Scientist: The target is the YtzC protein from Bacillales, with this sequence: MATRKSMDDFFQQCEDVIRFAQNEYNEANKQEHYNNDNYTEALNKIEETYNDLTGLAHSANGQQREQLHRMRLQLQQIQNSMILLDQ

The starting antibody Fv, numbered sequentially along each chain, is: VH: QITLKESGPTLVKPTQTLTLTCSFSGFSLATPGIAVGWIRQPPGKALEWLALITGRDYKIHTTSLKTRLTISKDTSKNQVVLTMTNMDPVDTATYYCARLLLDLDTGAIFYDIWGQGTTVTVSS VL: ELVLTQPPSVSAAPGQKVTISCSGSSTDFADLKVSWYQQLPGTAPKLLIYDNNKRPSGIPDRFSGSKSGTSATLGITGLQTGDEADYYCGTPVGIHAQWVFGGGTELTVL

Colleague: Every structure here is a computed model of target and binder, and every outcome is a prediction rather than a measurement.

Scientist: Does VL T27H make the binder less effective at binding the target?

Colleague: No, it is predicted to be about equally effective. Threonine at this CDR-L1 position only grazes target H69, and the larger histidine ring does no more. The starting design stays in place.

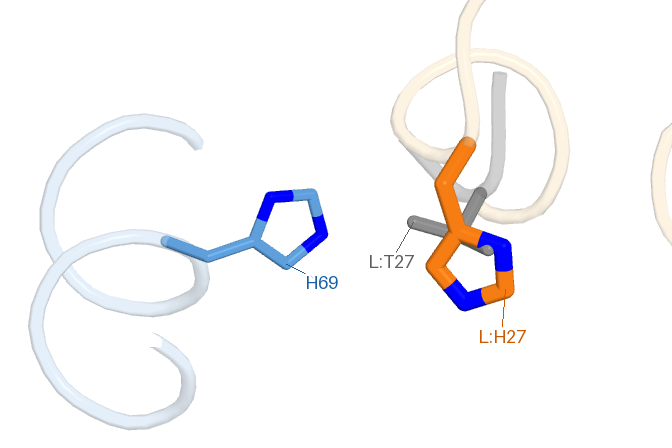
VL T27H beside target H69, with the old side chain in gray, the new one in orange and the target in blue. Each close-up shows one of several predicted models, with close polar atoms joined by dashes; the text counts only contacts that most of the models share.

Scientist: Would the VL L32I mutant outcompete the starting design for the target?

Colleague: Plausibly not; the models look evenly matched. Leucine in CDR-L1 brushes target L73 and Q76, while isoleucine rests more firmly on L73. VH I109 also gains contact with target N80, and VL I95 with target E47, but the extra packing brings no clear benefit. Leucine stays.

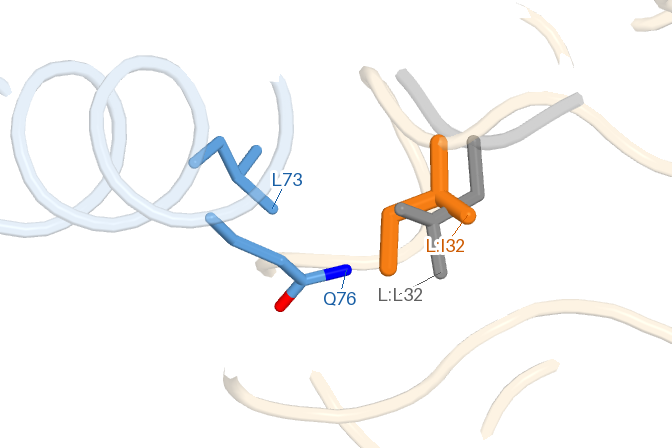
VL L32I with target L73 and Q76.

Scientist: Is it true that VL I95L would leave binding unaffected?

Colleague: No, predicted binding rises. Isoleucine in CDR-L3 lies against target Y50, Q76 and Q79, and leucine keeps these while reaching E47. Elsewhere, VH I109 gains contact with target N80, and VL H96 loses its backbone hydrogen bond to that residue. Leucine branches farther from the backbone, which may fit this helical surface better. This mutant becomes the best design so far.

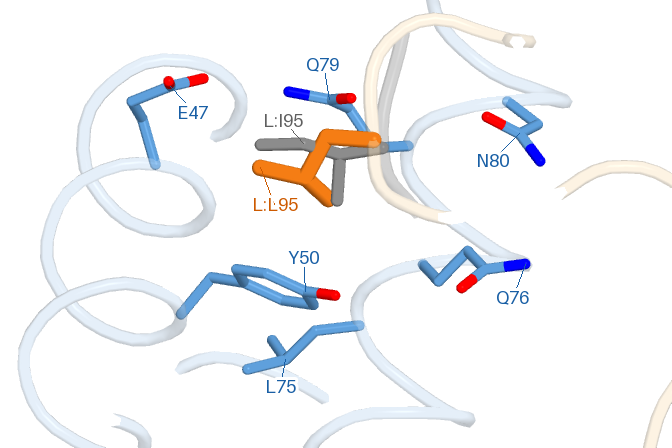
VL I95L among target E47, Y50, Q76 and Q79.

Scientist: Do VH L104S and VL A97S together make the binder less effective?

Colleague: No, it is expected to bind about as well. In CDR-H3, VH L104 skims target Y25, N29 and L85, whereas serine hydrogen-bonds to N29 and, through its backbone, to Y25. In CDR-L3, VL S97 keeps alanine's backbone bond to target N80 and adds a bond to that residue's backbone. The backbones of VL G94 and H96 also bond to target N80, while VL L95 loses target E47. The new bonds may only repay the cost of displacing water. Neither replacement is kept.

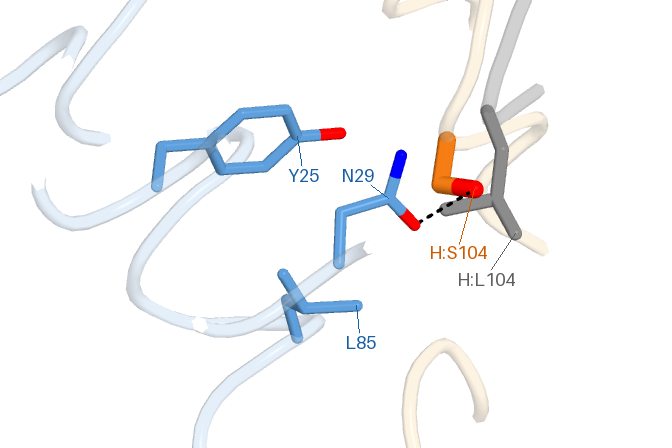
VH L104S with target Y25, N29 and L85.

Scientist: Would the VH A30S mutant outcompete the best design so far?

Colleague: Probably not; they are predicted to be about level. This CDR-H1 alanine has no consistent contact with the target, and serine only just reaches target Q87. The hydroxyl seems too peripheral to matter, and alanine remains.

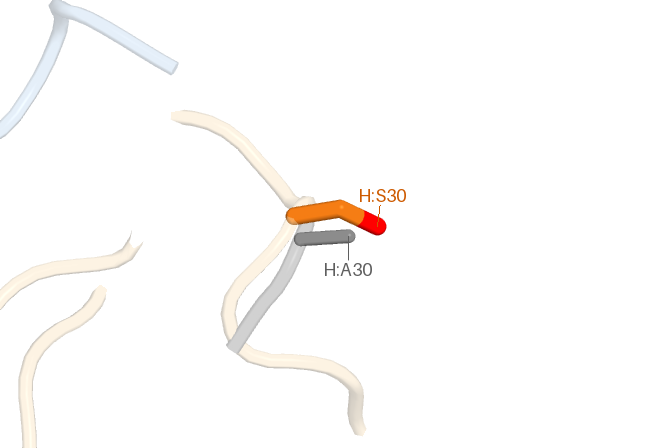
VH A30S, with no target residue close enough to be drawn.

Scientist: Would binding be unaffected by VL D31S combined with VL G94L?

Colleague: No, it is predicted to drop. In CDR-L1, VL D31 rests on target L73, while serine instead makes a backbone hydrogen bond to target Q77. In CDR-L3, glycine's backbone bond to target Q76 gives way to leucine packing against L73, Q76 and Q77. Next door, VL L95 loses target E47 and Q79. The loop may be seated less well, though this pair alone cannot show which replacement is responsible. Both are dropped.

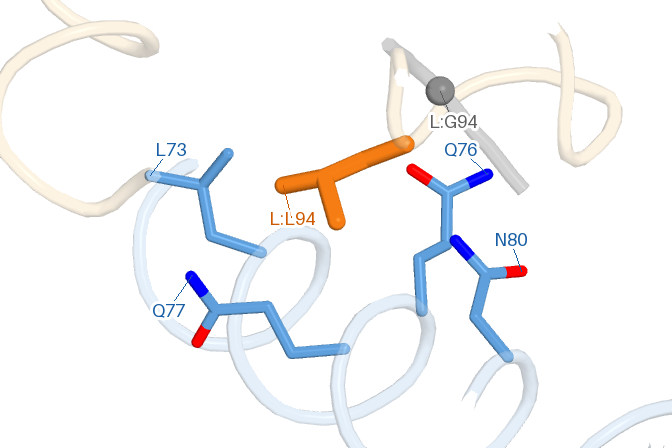
VL G94L with target L73, Q76, Q77 and N80, the old binder laid onto the new pose.

Scientist: Does VL K33Q make the binder less effective?

Colleague: No, the prediction is about the same. This CDR-L1 lysine has no stable partner on the target, and glutamine merely brushes target Q77. The positive charge appears to matter little here, and the replacement is not carried forward.

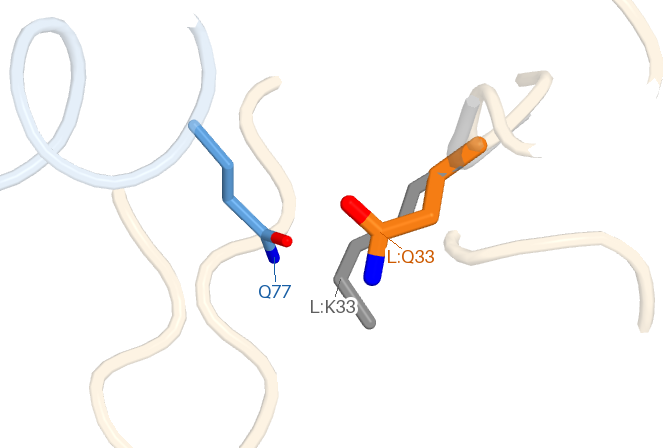
VL K33Q near target Q77.

Scientist: Would the VL D28L mutant beat the best design so far?

Colleague: No, it would be expected to lose. The CDR-L1 aspartate forms a salt bridge with target R72, hydrogen-bonds to H69 and lies against H69 and L73. Leucine holds only target H69, through packing and a backbone bond. VH P32 also loses target L85, and VL L95 loses target Q76. A hydrocarbon cannot pair with arginine's charge, which probably explains the setback. Aspartate stays.

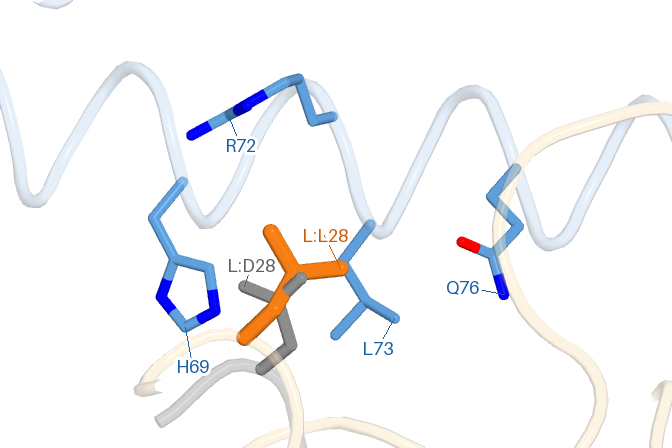
VL D28L with target H69, R72, L73 and Q76.

Scientist: Is it true that VH T54Y would leave binding unchanged?

Colleague: No, modelled binding falls sharply. This CDR-H2 threonine lightly touches target I83 and L84. Tyrosine presses against I83, but the binder shifts. VH G33 loses its backbone bond to target L84, VH L100 loses L84 too, and VH L102 loses target S81. New contacts from VH P32 to target L84 and D86, and from VH R56 to target N36, do not compensate. The ring seems too bulky for the original arrangement, so threonine stays.

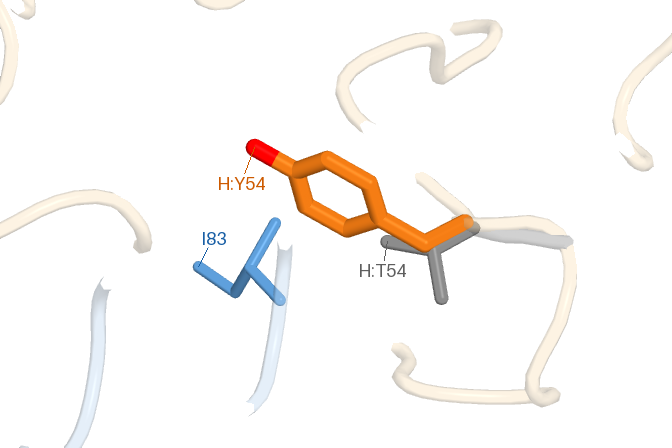
VH T54Y beside target I83, the old binder laid onto the new pose.

Scientist: Do VH L102V and VH G107S make the binder less effective?

Colleague: Yes, it is predicted to be less effective. Both sit in CDR-H3. Valine contacts target S81 and L84 just as leucine does, and serine grazes target Q77 as well as the S81 that glycine brushes. These similar contacts do not explain the decline, and neither replacement can be singled out. Both are set aside.

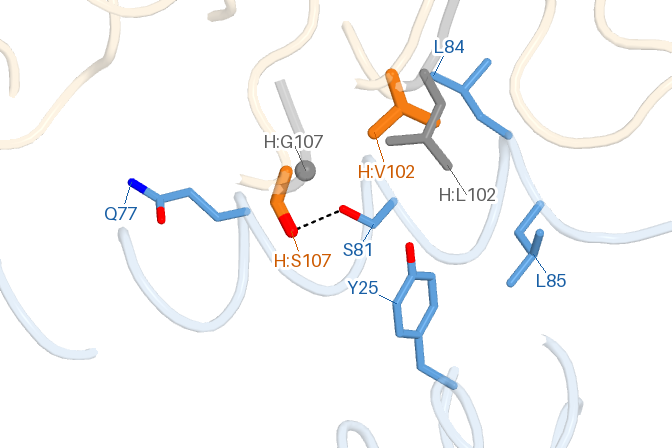
VH L102V and VH G107S with target Q77, S81 and L84.

Scientist: Would VL G94L on its own outcompete the best design so far?

Colleague: No, it is predicted to lose by a wide margin. Glycine's backbone bonds to target Q76, but the leucine mutant cannot be placed reliably on the target, so its contacts are unknown. The loop may need glycine's small size or flexibility. That makes VL G94L a likely cause of the earlier loss alongside VL D31S, and glycine is retained.

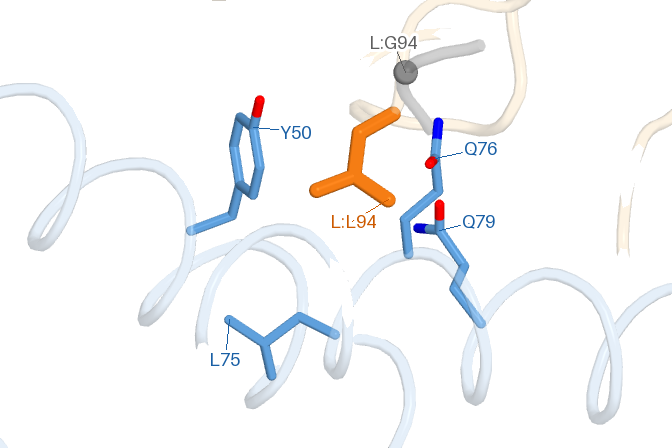
VL G94L with target Y50, L75, Q76 and Q79.

Scientist: Would VH G107D leave binding as it is?

Colleague: No, binding is predicted to rise. Glycine only skims target S81, whereas aspartate hydrogen-bonds to target Y25. A carboxylate is a good acceptor for a tyrosine hydroxyl, so it plausibly gives CDR-H3 an extra anchor. This replacement joins VL I95L in the best design so far.

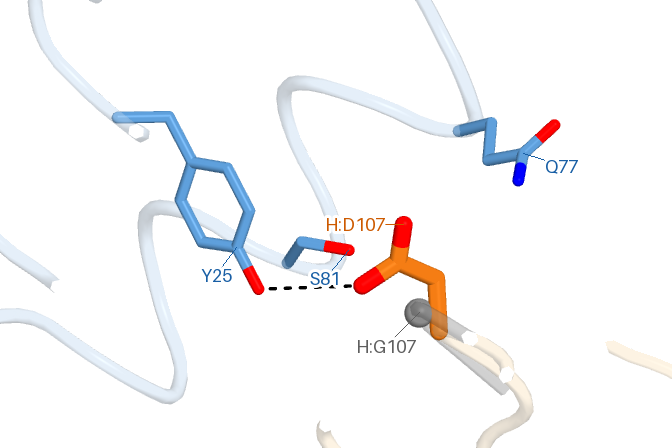
VH G107D with target Y25, Q77 and S81.

Scientist: Do VH I60Y and VL D31Y together make the binder less effective?

Colleague: No, the models make it more effective. In CDR-H2, VH I60 has no lasting target contact, while tyrosine reaches target I83. The tyrosine at VL 31 keeps aspartate's contact with target L73 and extends over H69 and R70. VL H96 also gains packing against target E47. The broad rings probably cover more of the helical surface, although their separate contributions are unknown. Both enter the best design so far.

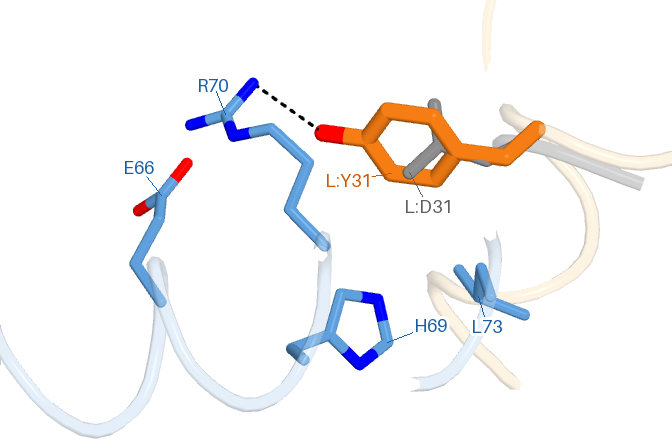
VL D31Y with target E66, H69, R70 and L73.

Scientist: Would the VH A30T mutant outcompete that design?

Colleague: Plausibly not; they look evenly matched in the predictions. Alanine now grazes target Q87, and threonine does the same. As with serine, a small polar side chain seems to add nothing at this edge, so alanine stays.

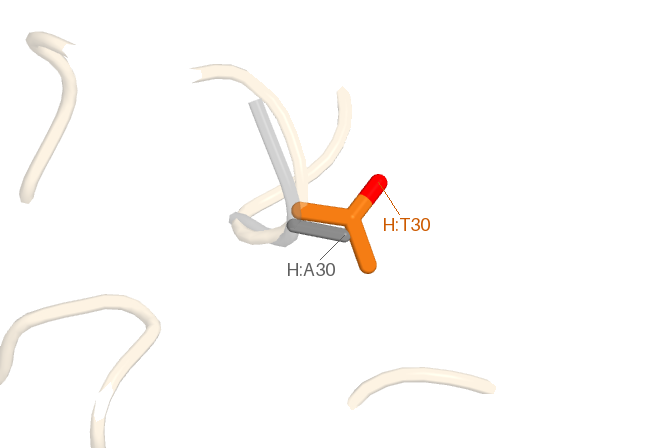
VH A30T, with no target residue near enough to be shown.

Scientist: Is it true that VH Y58N with VH L104W would leave binding unaffected?

Colleague: No, computed binding drops. In CDR-H2, VH Y58 lies against target I83 and D86 and hydrogen-bonds to D86, and asparagine keeps none of this. Tryptophan at VH 104 retains leucine's current contact with target N29 and adds L85. Meanwhile, VL D28 and Y31 lose packing against target H69, and VL H96 against target E47. Removing the tyrosine is a plausible cause, but the tryptophan could contribute. Neither replacement is kept.

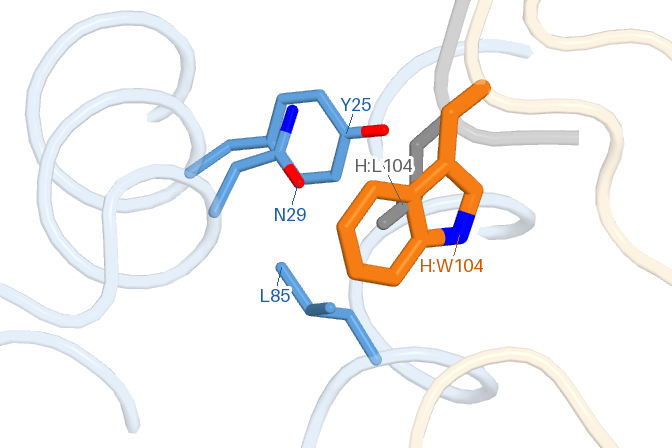
VH L104W with target Y25, N29 and L85.

Scientist: Does VH G33E make the binder less effective?

Colleague: Yes, far less effective in the predictions. This CDR-H1 glycine forms a backbone-to-backbone hydrogen bond with target L84. Glutamate preserves it, but VH Y58 loses packing against target D86, and VL H96 loses its backbone bond to target N80. A long, charged side chain may be hard to accommodate where the backbones meet. Glycine stays.

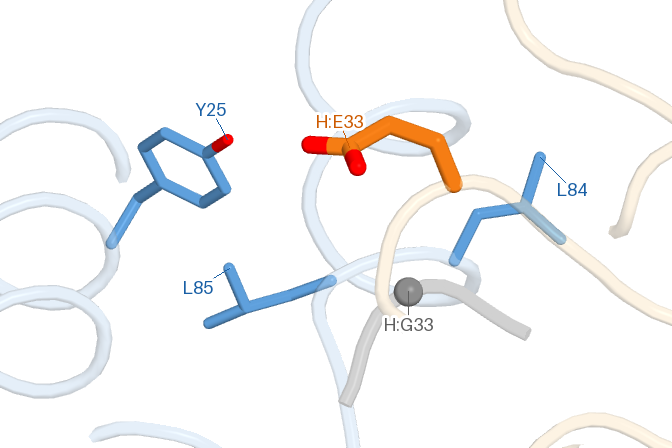
VH G33E with target Y25, L84 and L85.

Scientist: Would the VH G33D mutant outcompete the best design so far?

Colleague: No, it is expected to lose heavily. Aspartate keeps glycine's backbone bond to target L84, so the contacts do not account for the result. Shortening the acidic side chain is no remedy, which suggests trouble with either the charge or any side chain at all. The replacement is dropped.

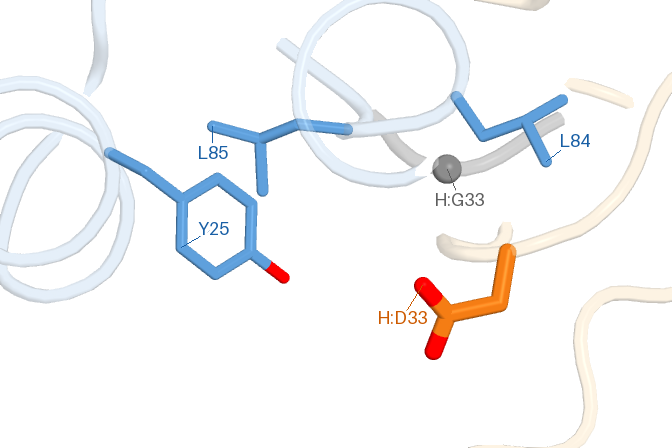
VH G33D with target Y25, L84 and L85.

Scientist: Would VH G33S together with VH L102V leave binding unaffected?

Colleague: No, predicted binding falls steeply. Serine retains the backbone bond to target L84, while valine keeps leucine's contact with L84 but loses S81. VH P32 loses target L85 and Q87, and VH R56 loses its salt bridge with target D86 while gaining a hydrogen bond to N36. The replacements cannot be separated here, and neither is kept. Still, every mutant at VH 33 fares far worse, charged or not, so glycine's size or backbone freedom may be what matters.

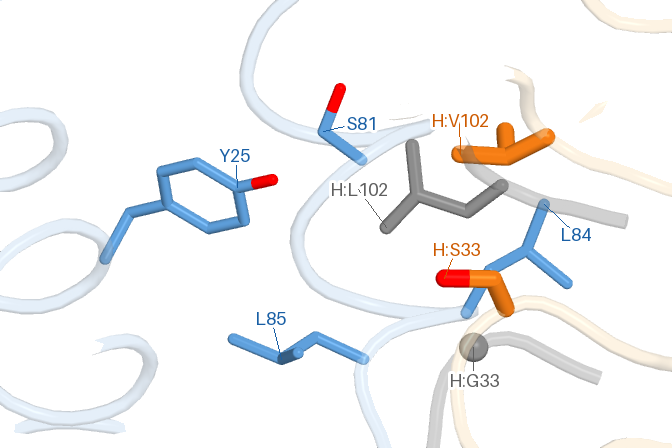
VH G33S and VH L102V with target Y25, S81, L84 and L85.

Scientist: Which design is best overall?

Colleague: The one carrying VH I60Y, VH G107D, VL D31Y and VL I95L. It is predicted to bind far better than the starting design, and its interface is modelled with confidence. Its sequence is: VH: QITLKESGPTLVKPTQTLTLTCSFSGFSLATPGIAVGWIRQPPGKALEWLALITGRDYKYHTTSLKTRLTISKDTSKNQVVLTMTNMDPVDTATYYCARLLLDLDTDAIFYDIWGQGTTVTVSS VL: ELVLTQPPSVSAAPGQKVTISCSGSSTDFAYLKVSWYQQLPGTAPKLLIYDNNKRPSGIPDRFSGSKSGTSATLGITGLQTGDEADYYCGTPVGLHAQWVFGGGTELTVL

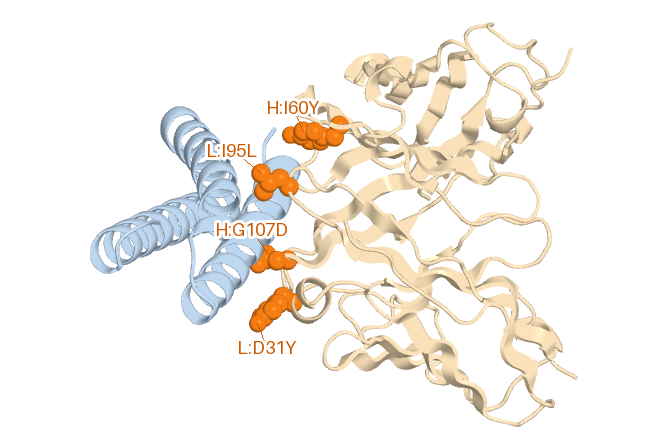
The whole final complex, with the target in pale blue, the binder in pale orange and the side chains that differ from the start as orange spheres.

Scientist: What does this target want from a binder?

Colleague: Near the target's C-terminus, the predictions favor aliphatic side chains at VH L100, L102 and I109 around target L84, and aromatic rings at VH Y58 and Y60 against target I83. VH P32 rests on target L85 and Q87, the positive VH R56 pairs with target D86, and VH D107 offers a hydrogen-bond acceptor to target Y25.

Along the helices, they favor an acid at VL 28 for target R72, and leucine at VL 95 against target E47, Y50, Q76 and Q79. VL Y31, favored in company with VH Y60, covers target H69, R70 and L73. Hydrogen bonds from VL G94, H96 and A97 tie CDR-L3 to target E47, Q76, Q79 and N80.

The predictions argue for keeping glycine at VH 33 and VL 94, and against a bulky ring at VH 54 or leucine at VL 28. Shrinking VH Y58 or L102 also looks unfavorable, though that evidence comes only from paired replacements. Peripheral positions such as VH 30, VL 27 and VL 33 seem to offer little, and added contacts appear to help only when the surrounding interface stays largely in place.